Minibinder design against the head-to-tail adaptor

Head-to-tail adaptor target sequence: MVAGASGPSQSAIDRAVHTLRRLAGWHIWPPRVDTIRELVPGDPAVLLPTKRLLEIESLSIDGAPRPVEDLVWDEDGVVYVPGLAPRRDGVPRVVEAVIRHGFDNPADIVGVALAIAGRSEQPQSSYAVGRISVGAPGTATPQSTEWRILDTYRLGPRP

Starting binder sequence: MLSKEEIVSIVSKAREEARKSIYETAMEVYRETGDEEAFNRVKEELRAEAAEKIRRLARAFREVR

Predicted complex (target, then binder):
Amino acid sequence: MVAGASGPSQSAIDRAVHTLRRLAGWHIWPPRVDTIRELVPGDPAVLLPTKRLLEIESLSIDGAPRPVEDLVWDEDGVVYVPGLAPRRDGVPRVVEAVIRHGFDNPADIVGVALAIAGRSEQPQSSYAVGRISVGAPGTATPQSTEWRILDTYRLGPRP
Amino acid sequence: MLSKEEIVSIVSKAREEARKSIYETAMEVYRETGDEEAFNRVKEELRAEAAEKIRRLARAFREVR
């Protein structure tokens, strides 16, 4: 019996997670508090970089705090900020927000991270066995079925 | 007359529908061509276009209080 390979190293998992977060455009999991600082046009519907917003702890526009109780928002990070309008001179406004966000246990994307990590530590097939391989599965990028899963976590278009 | 909650919902739904539609359109290009570079290029081009439309939608609610 050939001993099975152990699971991927933590460093491979960390790289896979980093790649998925970059491709998706946000943290994804687990829930955590992040400080967001972005330039926005100032339209009243502000879009925060998340798809699982759990709480807005604070929000300010150009350094001026807005009462959290006045905000209307949803899980997808769309926030209506009463009275907000673009500046007349066209200069973007700075939104700063402290939010708690992220999915608890998104098994499908976690599985994608592990699969990518495992592939990234396999020798390139053409290198490892001295045989001509069918493709080199050692990449740290998603395969086609994994892209379908990742796309469901990817932030929608943002202005 | 739209409530603030309805405004949030409209923008949120528009974003999600754009994400889905863009993915599906880009995947059709991939199925027809086998070209992964075209898949990624089409996807990113459509996302940029949709982002402008979402901005205009978000702006349209400036007058609601």

All structures and binding effects described here were computed, and none were measured.

Step 1. The predicted affinity of the K4P+E16D variant increased over that of the starting binder. Near the start of binder helix 1, where proline is usually well tolerated, P4 rested against target V72 and Y80 as lysine had. D16 kept the salt bridge to target K51. Binder R62 gained a salt bridge to target D43, which may have helped, but the replaced residues' own contacts did not explain the gain. This variant became the parent, the design on which further replacements were made.

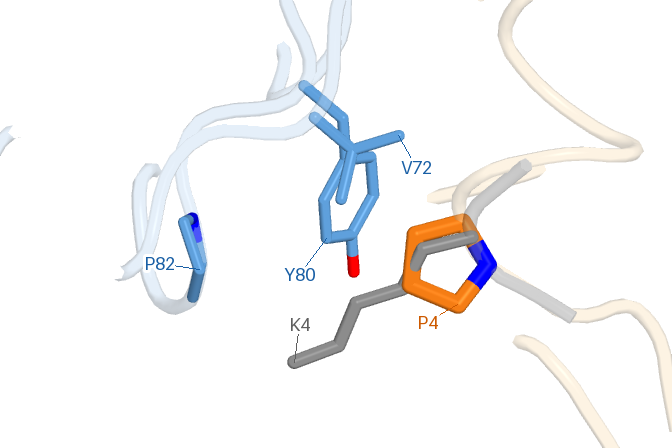
K4P is shown beside target V72, Y80 and P82, with the old side chain gray, the new one orange and target residues blue. Only one of the repeated predictions is pictured each time, with dashes for its possible hydrogen bonds; the discussion ignores those that don't recur across predictions.

Step 2. E36A+I54Y was expected to bind far more weakly than the parent. Position 36 in helix 2 only grazed the target with either side chain. I54 had lain against target P157 and P159, whereas tyrosine contacted L47 and P157. Binder R15 also lost its hydrogen bonds to the backbone of target G156 and P157, suggesting that the bulky ring disturbed the fit along the target's C-terminal tail. The parent was kept.

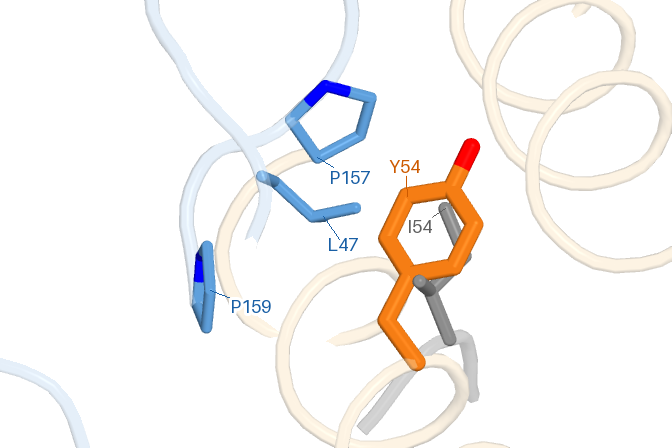
I54Y is shown with target L47, P157 and P159.

Step 3. There was reason to expect that E44R+A50K made binding neither stronger nor weaker. In helix 2, R44 gave up glutamate's salt bridge to target R154 and found no lasting partner, while K50 touched target P157 as alanine had. The salt bridge therefore seemed dispensable, and position 50 appeared to have room for a long, flexible side chain. Neither replacement was carried forward.

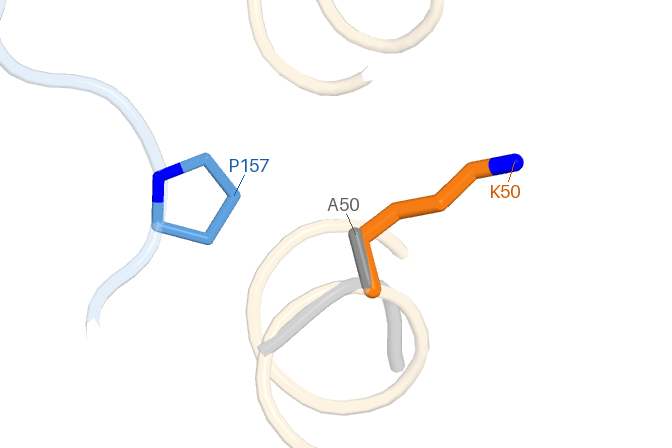
A50K is shown next to target P157.

Step 4. R19K+E44Y was a much weaker predicted binder than the parent. R19, in helix 1, had formed a salt bridge with target D151 and a hydrogen bond to its backbone. Lysine kept the hydrogen bond but lost the salt bridge, lying against target R154 and G156 instead. Y44 made no stable contact. Since losing the E44 salt bridge had been tolerated in step 3, position 19 was the likelier cause, and positive charge alone seemed insufficient there. The parent was unchanged.

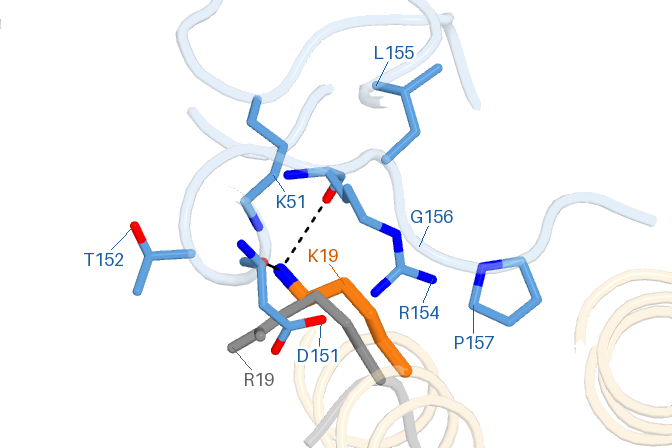
R19K is shown among target K51, D151, R154 and G156.

Step 5. The modelled consequence of V8L+A51L was greatly weakened binding. V8, in helix 1, had nestled among target V72, W73, D74 and V78, and A51, in helix 2, had sat against target P157 and R158. The variant could not be placed reliably on the target, so its contacts were unknown. One or both sites may have been too tight for leucine. Both replacements were dropped.

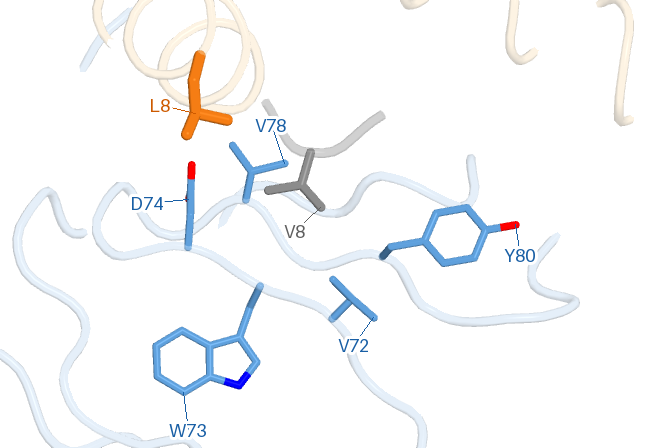
V8L is shown with target V72, W73, D74, V78 and Y80, the variant laid onto the earlier design's pose.

Step 6. The model indicated that I54T+R62E weakened the interface. The smaller, polar T54 touched target L47 but no longer P157 or P159. In the binder's C-terminal loop, E62 gained a hydrogen bond to target Y80 but lost arginine's salt bridge to D43. Either the reduced nonpolar contact or the acid placed near a target aspartate could have been responsible. The parent stayed.

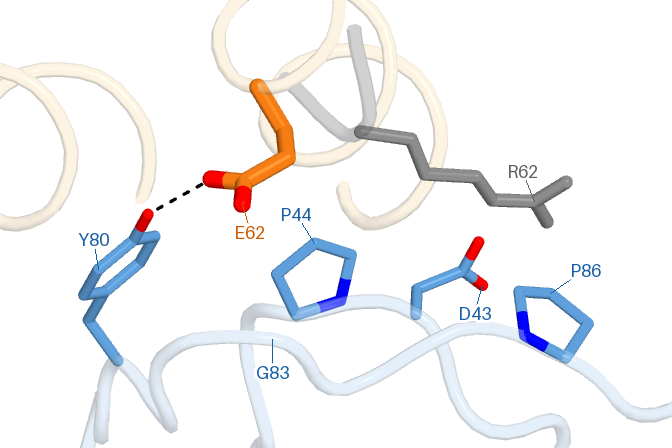
R62E is shown with target D43, P44, Y80 and P86.

Step 7. The predicted affinity of P4R+A51K decreased sharply. P4 had contacted target V72 and Y80, and A51 target P157 and R158, but no dependable bound arrangement emerged for the variant. The starting binder had accommodated a long, basic residue at position 4, so suspicion fell on position 51. As in step 5, a larger residue there may have crowded the target's tail. The variant was set aside.

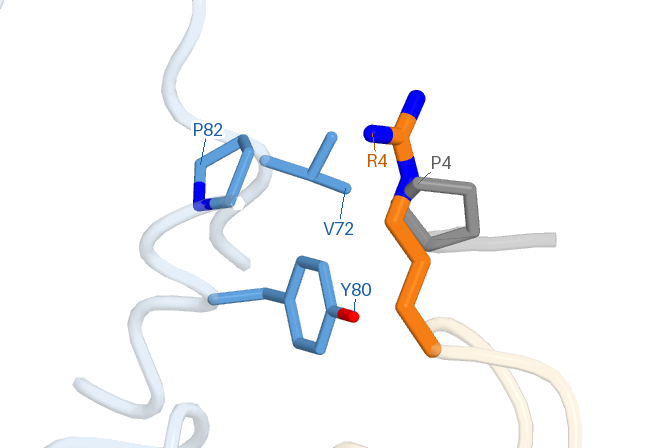
P4R is shown near target V72, Y80 and P82.

Step 8. One would have expected R19L+R55W to bind far less tightly than the parent. Leucine could neither pair with the charge of target D151 nor offer a side-chain hydrogen bond, and it only brushed that residue. W55, in helix 2, kept arginine's contact with target P159. Binder R15 lost its hydrogen bonds to target G156 and P157, and a new salt bridge from binder K43 to target D151 apparently did not compensate. The parent was retained.

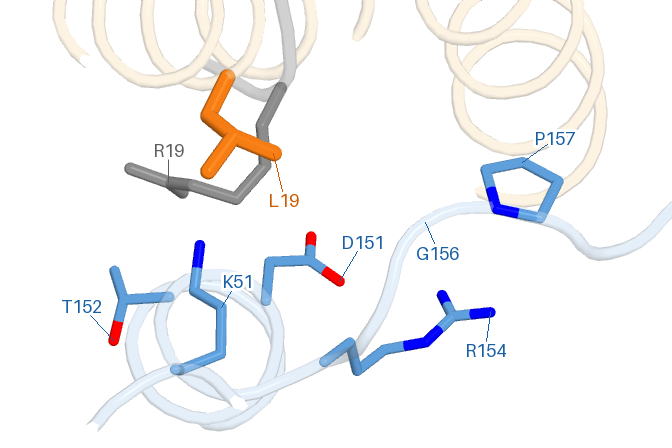
R19L is shown with target K51, D151, R154 and G156.

Step 9. E5Q+R19F was expected to make binding much weaker. In helix 1, Q5 touched target V72 just as glutamate had. F19 lay against target G156 and P157 and made none of arginine's bonds to D151, while binder R15 again lost its hydrogen bonds to the tail. An aromatic ring thus seemed a poor substitute for the polar contacts at position 19. Neither replacement was kept.

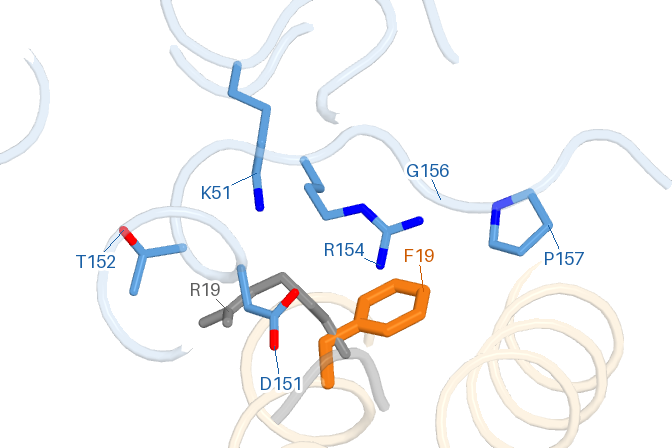
R19F is shown beside target D151, G156 and P157.

Step 10. A18L+R47Q was a stronger predicted binder than the parent. L18, in helix 1, presented a larger nonpolar side chain to target P157, which alanine had also touched. In helix 2, R47 had hydrogen-bonded to the backbone of target L155 and G156 but sat close to the like-charged R154. Glutamine kept those bonds and added one to R154, plausibly turning repulsion into attraction. The shares of the two replacements could not be separated. This variant became the parent, despite losing the salt bridge from binder E44 to target R154.

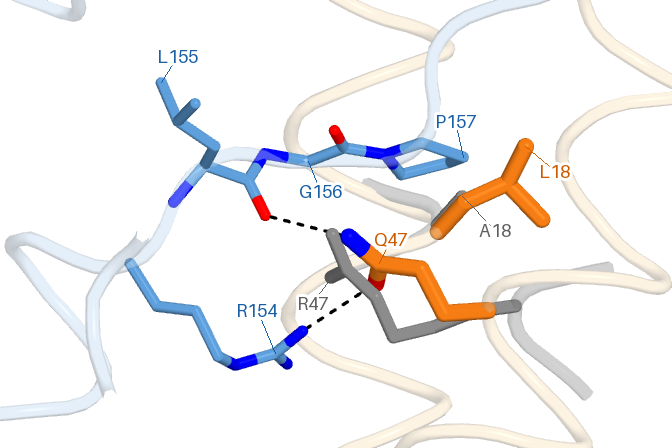
R47Q and A18L are shown along target R154, L155, G156 and P157.

Step 11. The computed consequence of R19D+A58N was weakened binding. Aspartate at position 19 replaced the salt bridge to target D151 with a likely repulsion. In helix 2, N58 kept alanine's contact with target D43 and added a hydrogen bond to the backbone of A45. That bond may have softened the loss, which was milder than with the earlier position 19 variants, although the parent also differed. The variant was not carried forward.

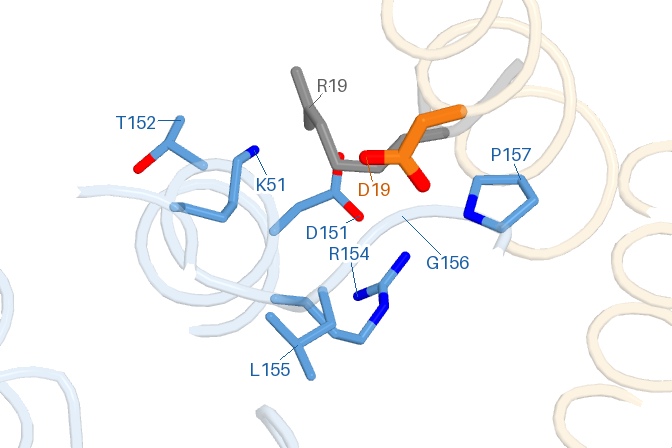
R19D is shown with target K51, D151, G156 and P157.

Step 12. According to the model, F39R+R62Q weakened the interface. R39, in helix 2, still lay against target W147, though a charged side chain may have suited that ring less than phenylalanine did. Q62 touched target P44 but lost the contacts with D43 and P86, including the salt bridge. Binder R19 also lost its salt bridge to target D151, so several causes were possible. The parent stayed in place.

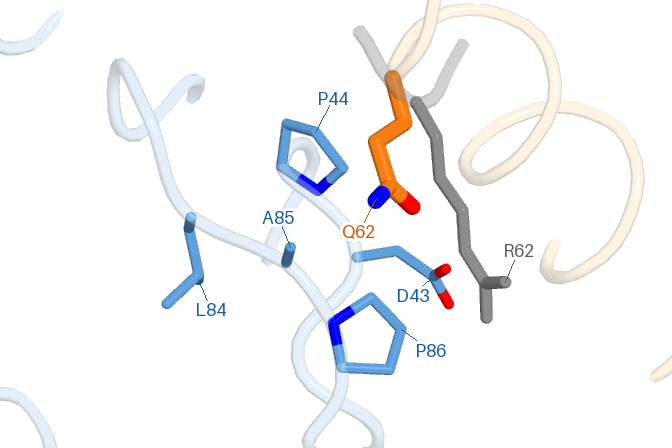
R62Q is shown near target D43, P44 and P86.

Step 13. The predicted affinity of R19L+R62Q fell steeply. The binder shifted on the target, with L19 resting against target L155 and G156 instead of bonding to D151. Q62 formed hydrogen bonds to target Y80 and the backbone of L84 but again lacked the D43 salt bridge. Step 12 had included R62Q with a smaller loss, which pointed to R19L as an added cost. Both replacements were discarded.

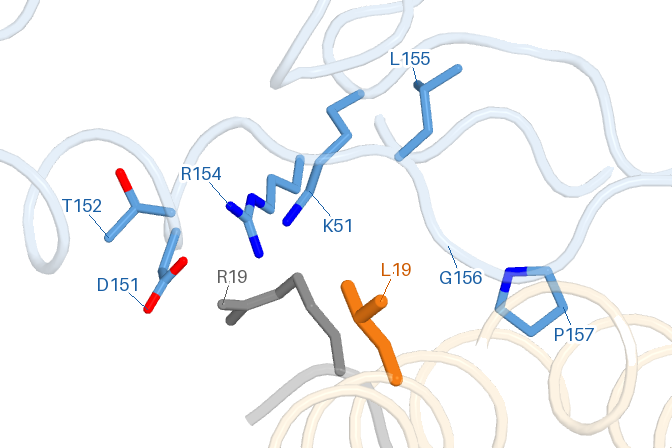
R19L is shown among target D151, R154, L155 and G156.

Step 14. S12K+R55L was expected to bind far more weakly than the parent. In helix 1, serine had hydrogen-bonded to target D74, whereas lysine merely leaned on D76. L55 left target P159 for P41, D43, A45 and L47, and the binder as a whole shifted. The new nonpolar contacts apparently could not make up for the lost hydrogen bond and altered seating. The parent was kept.

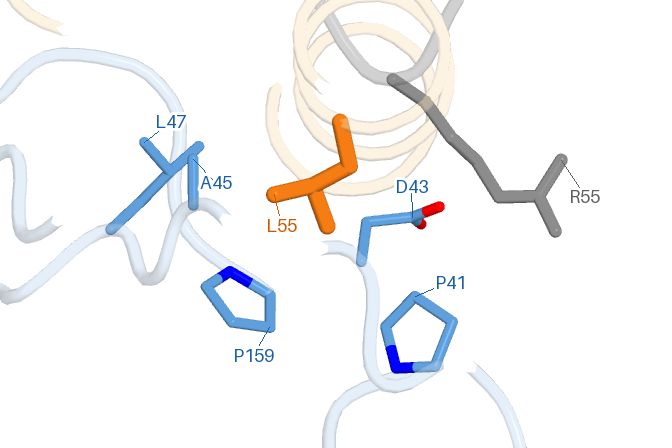
R55L is shown with target P41, D43, A45, L47 and P159.

Step 15. There was reason to expect that K43L+A58L made binding stronger. Both positions lay in helix 2. K43 had sat near the like-charged target R154, and leucine removed that charge while fitting against W147 and R154. A58 had touched only target D43, but leucine also reached A45, L47 and P159, apparently filling a largely nonpolar hollow. Either or both could have produced the gain. This variant became the parent, even though binder D16 lost its salt bridge to target K51.

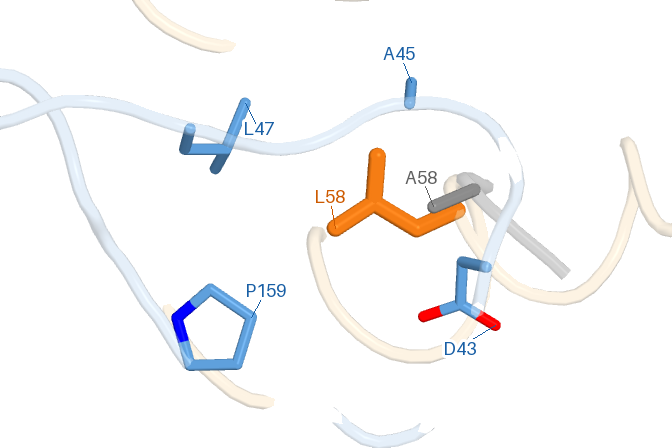
A58L is shown with target D43, A45, L47 and P159.

Step 16. Y23F+Y30F was about the same as the parent in predicted binding. In helix 1, F23 lost tyrosine's hydrogen bond to the backbone of target R148 but lay against W147, R148 and D151. Position 30 only skimmed target S144 before and after. Neither hydroxyl seemed to contribute much, and the parent was retained.

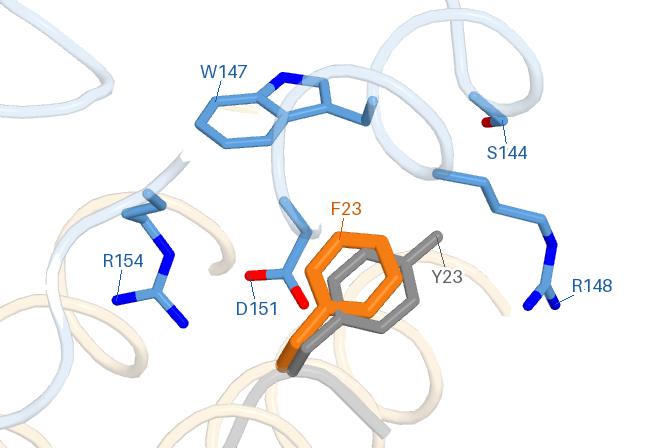
Y23F is shown beside target W147, R148 and D151.

Step 17. The modelled consequence of Y23M+F61L was preserved binding. M23 kept the contacts with target W147 and D151 without a ring or a hydrogen bond, suggesting that nonpolar bulk was enough. Near the end of helix 2, F61 had scarcely reached target P44, and leucine made no consistent contact. The parent was unchanged.

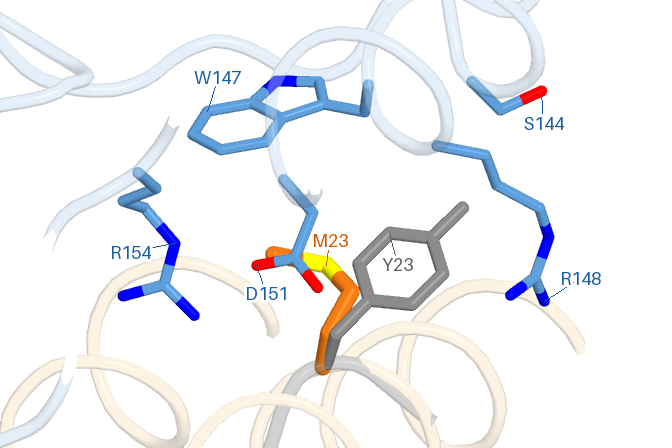
Y23M is shown with target W147, R148 and D151.

The best design was the step 15 variant, which carried K4P+E16D+A18L+K43L+R47Q+A58L. It was predicted to bind far better than the starting binder, with a confidently modelled interface.

Final binder sequence: MLSPEEIVSIVSKARDELRKSIYETAMEVYRETGDEEAFNRVLEELQAEAAEKIRRLLRAFREVR

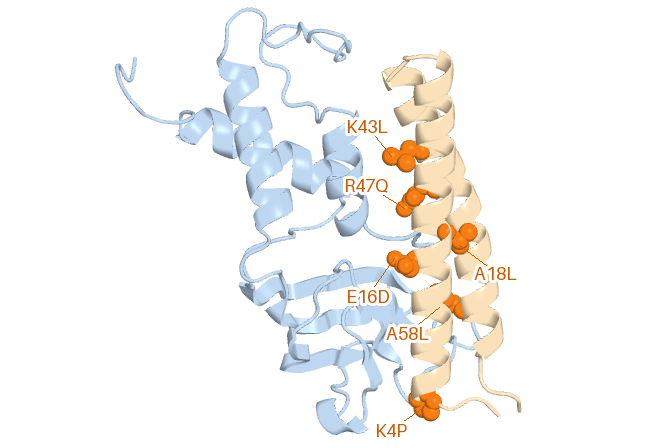
The whole final complex is shown with the target pale blue, the binder pale orange and the side chains that differ from the start as orange spheres.

Because replacements came in pairs, the preferences of single positions were inferences. The predictions favored a binder that held the target's tail, R154 to P159, between its two helices. Binder R15 and Q47 supplied hydrogen bonds to the tail's backbone, while L18, I54 and L58 gave nonpolar contact with its prolines, and L58 also reached target A45 and L47. Near target R154, neutral Q47 and L43 were favored over the original basic residues.

The predictions also favored arginine at binder position 19, paired with target D151, and at position 62, paired with target D43. Every variant that replaced either was predicted to bind more weakly. Binder P4, V8 and S12 held the target's V72 to Y80 region, while F39, L43 and Y23 covered target W147. Phenylalanine or methionine served about as well at position 23, and positions 30, 50 and 61 tolerated the replacements tried.

The changes to avoid, on these predictions, were enlarging binder A51, putting tyrosine or threonine in place of I54, and exchanging R55 for a hydrophobic residue. V8L, S12K and F39R were also suspect. Overall, the predictions favored nonpolar side chains where there was room to fill, no added bulk where the fit was close, and arginines kept opposite target D43 and D151.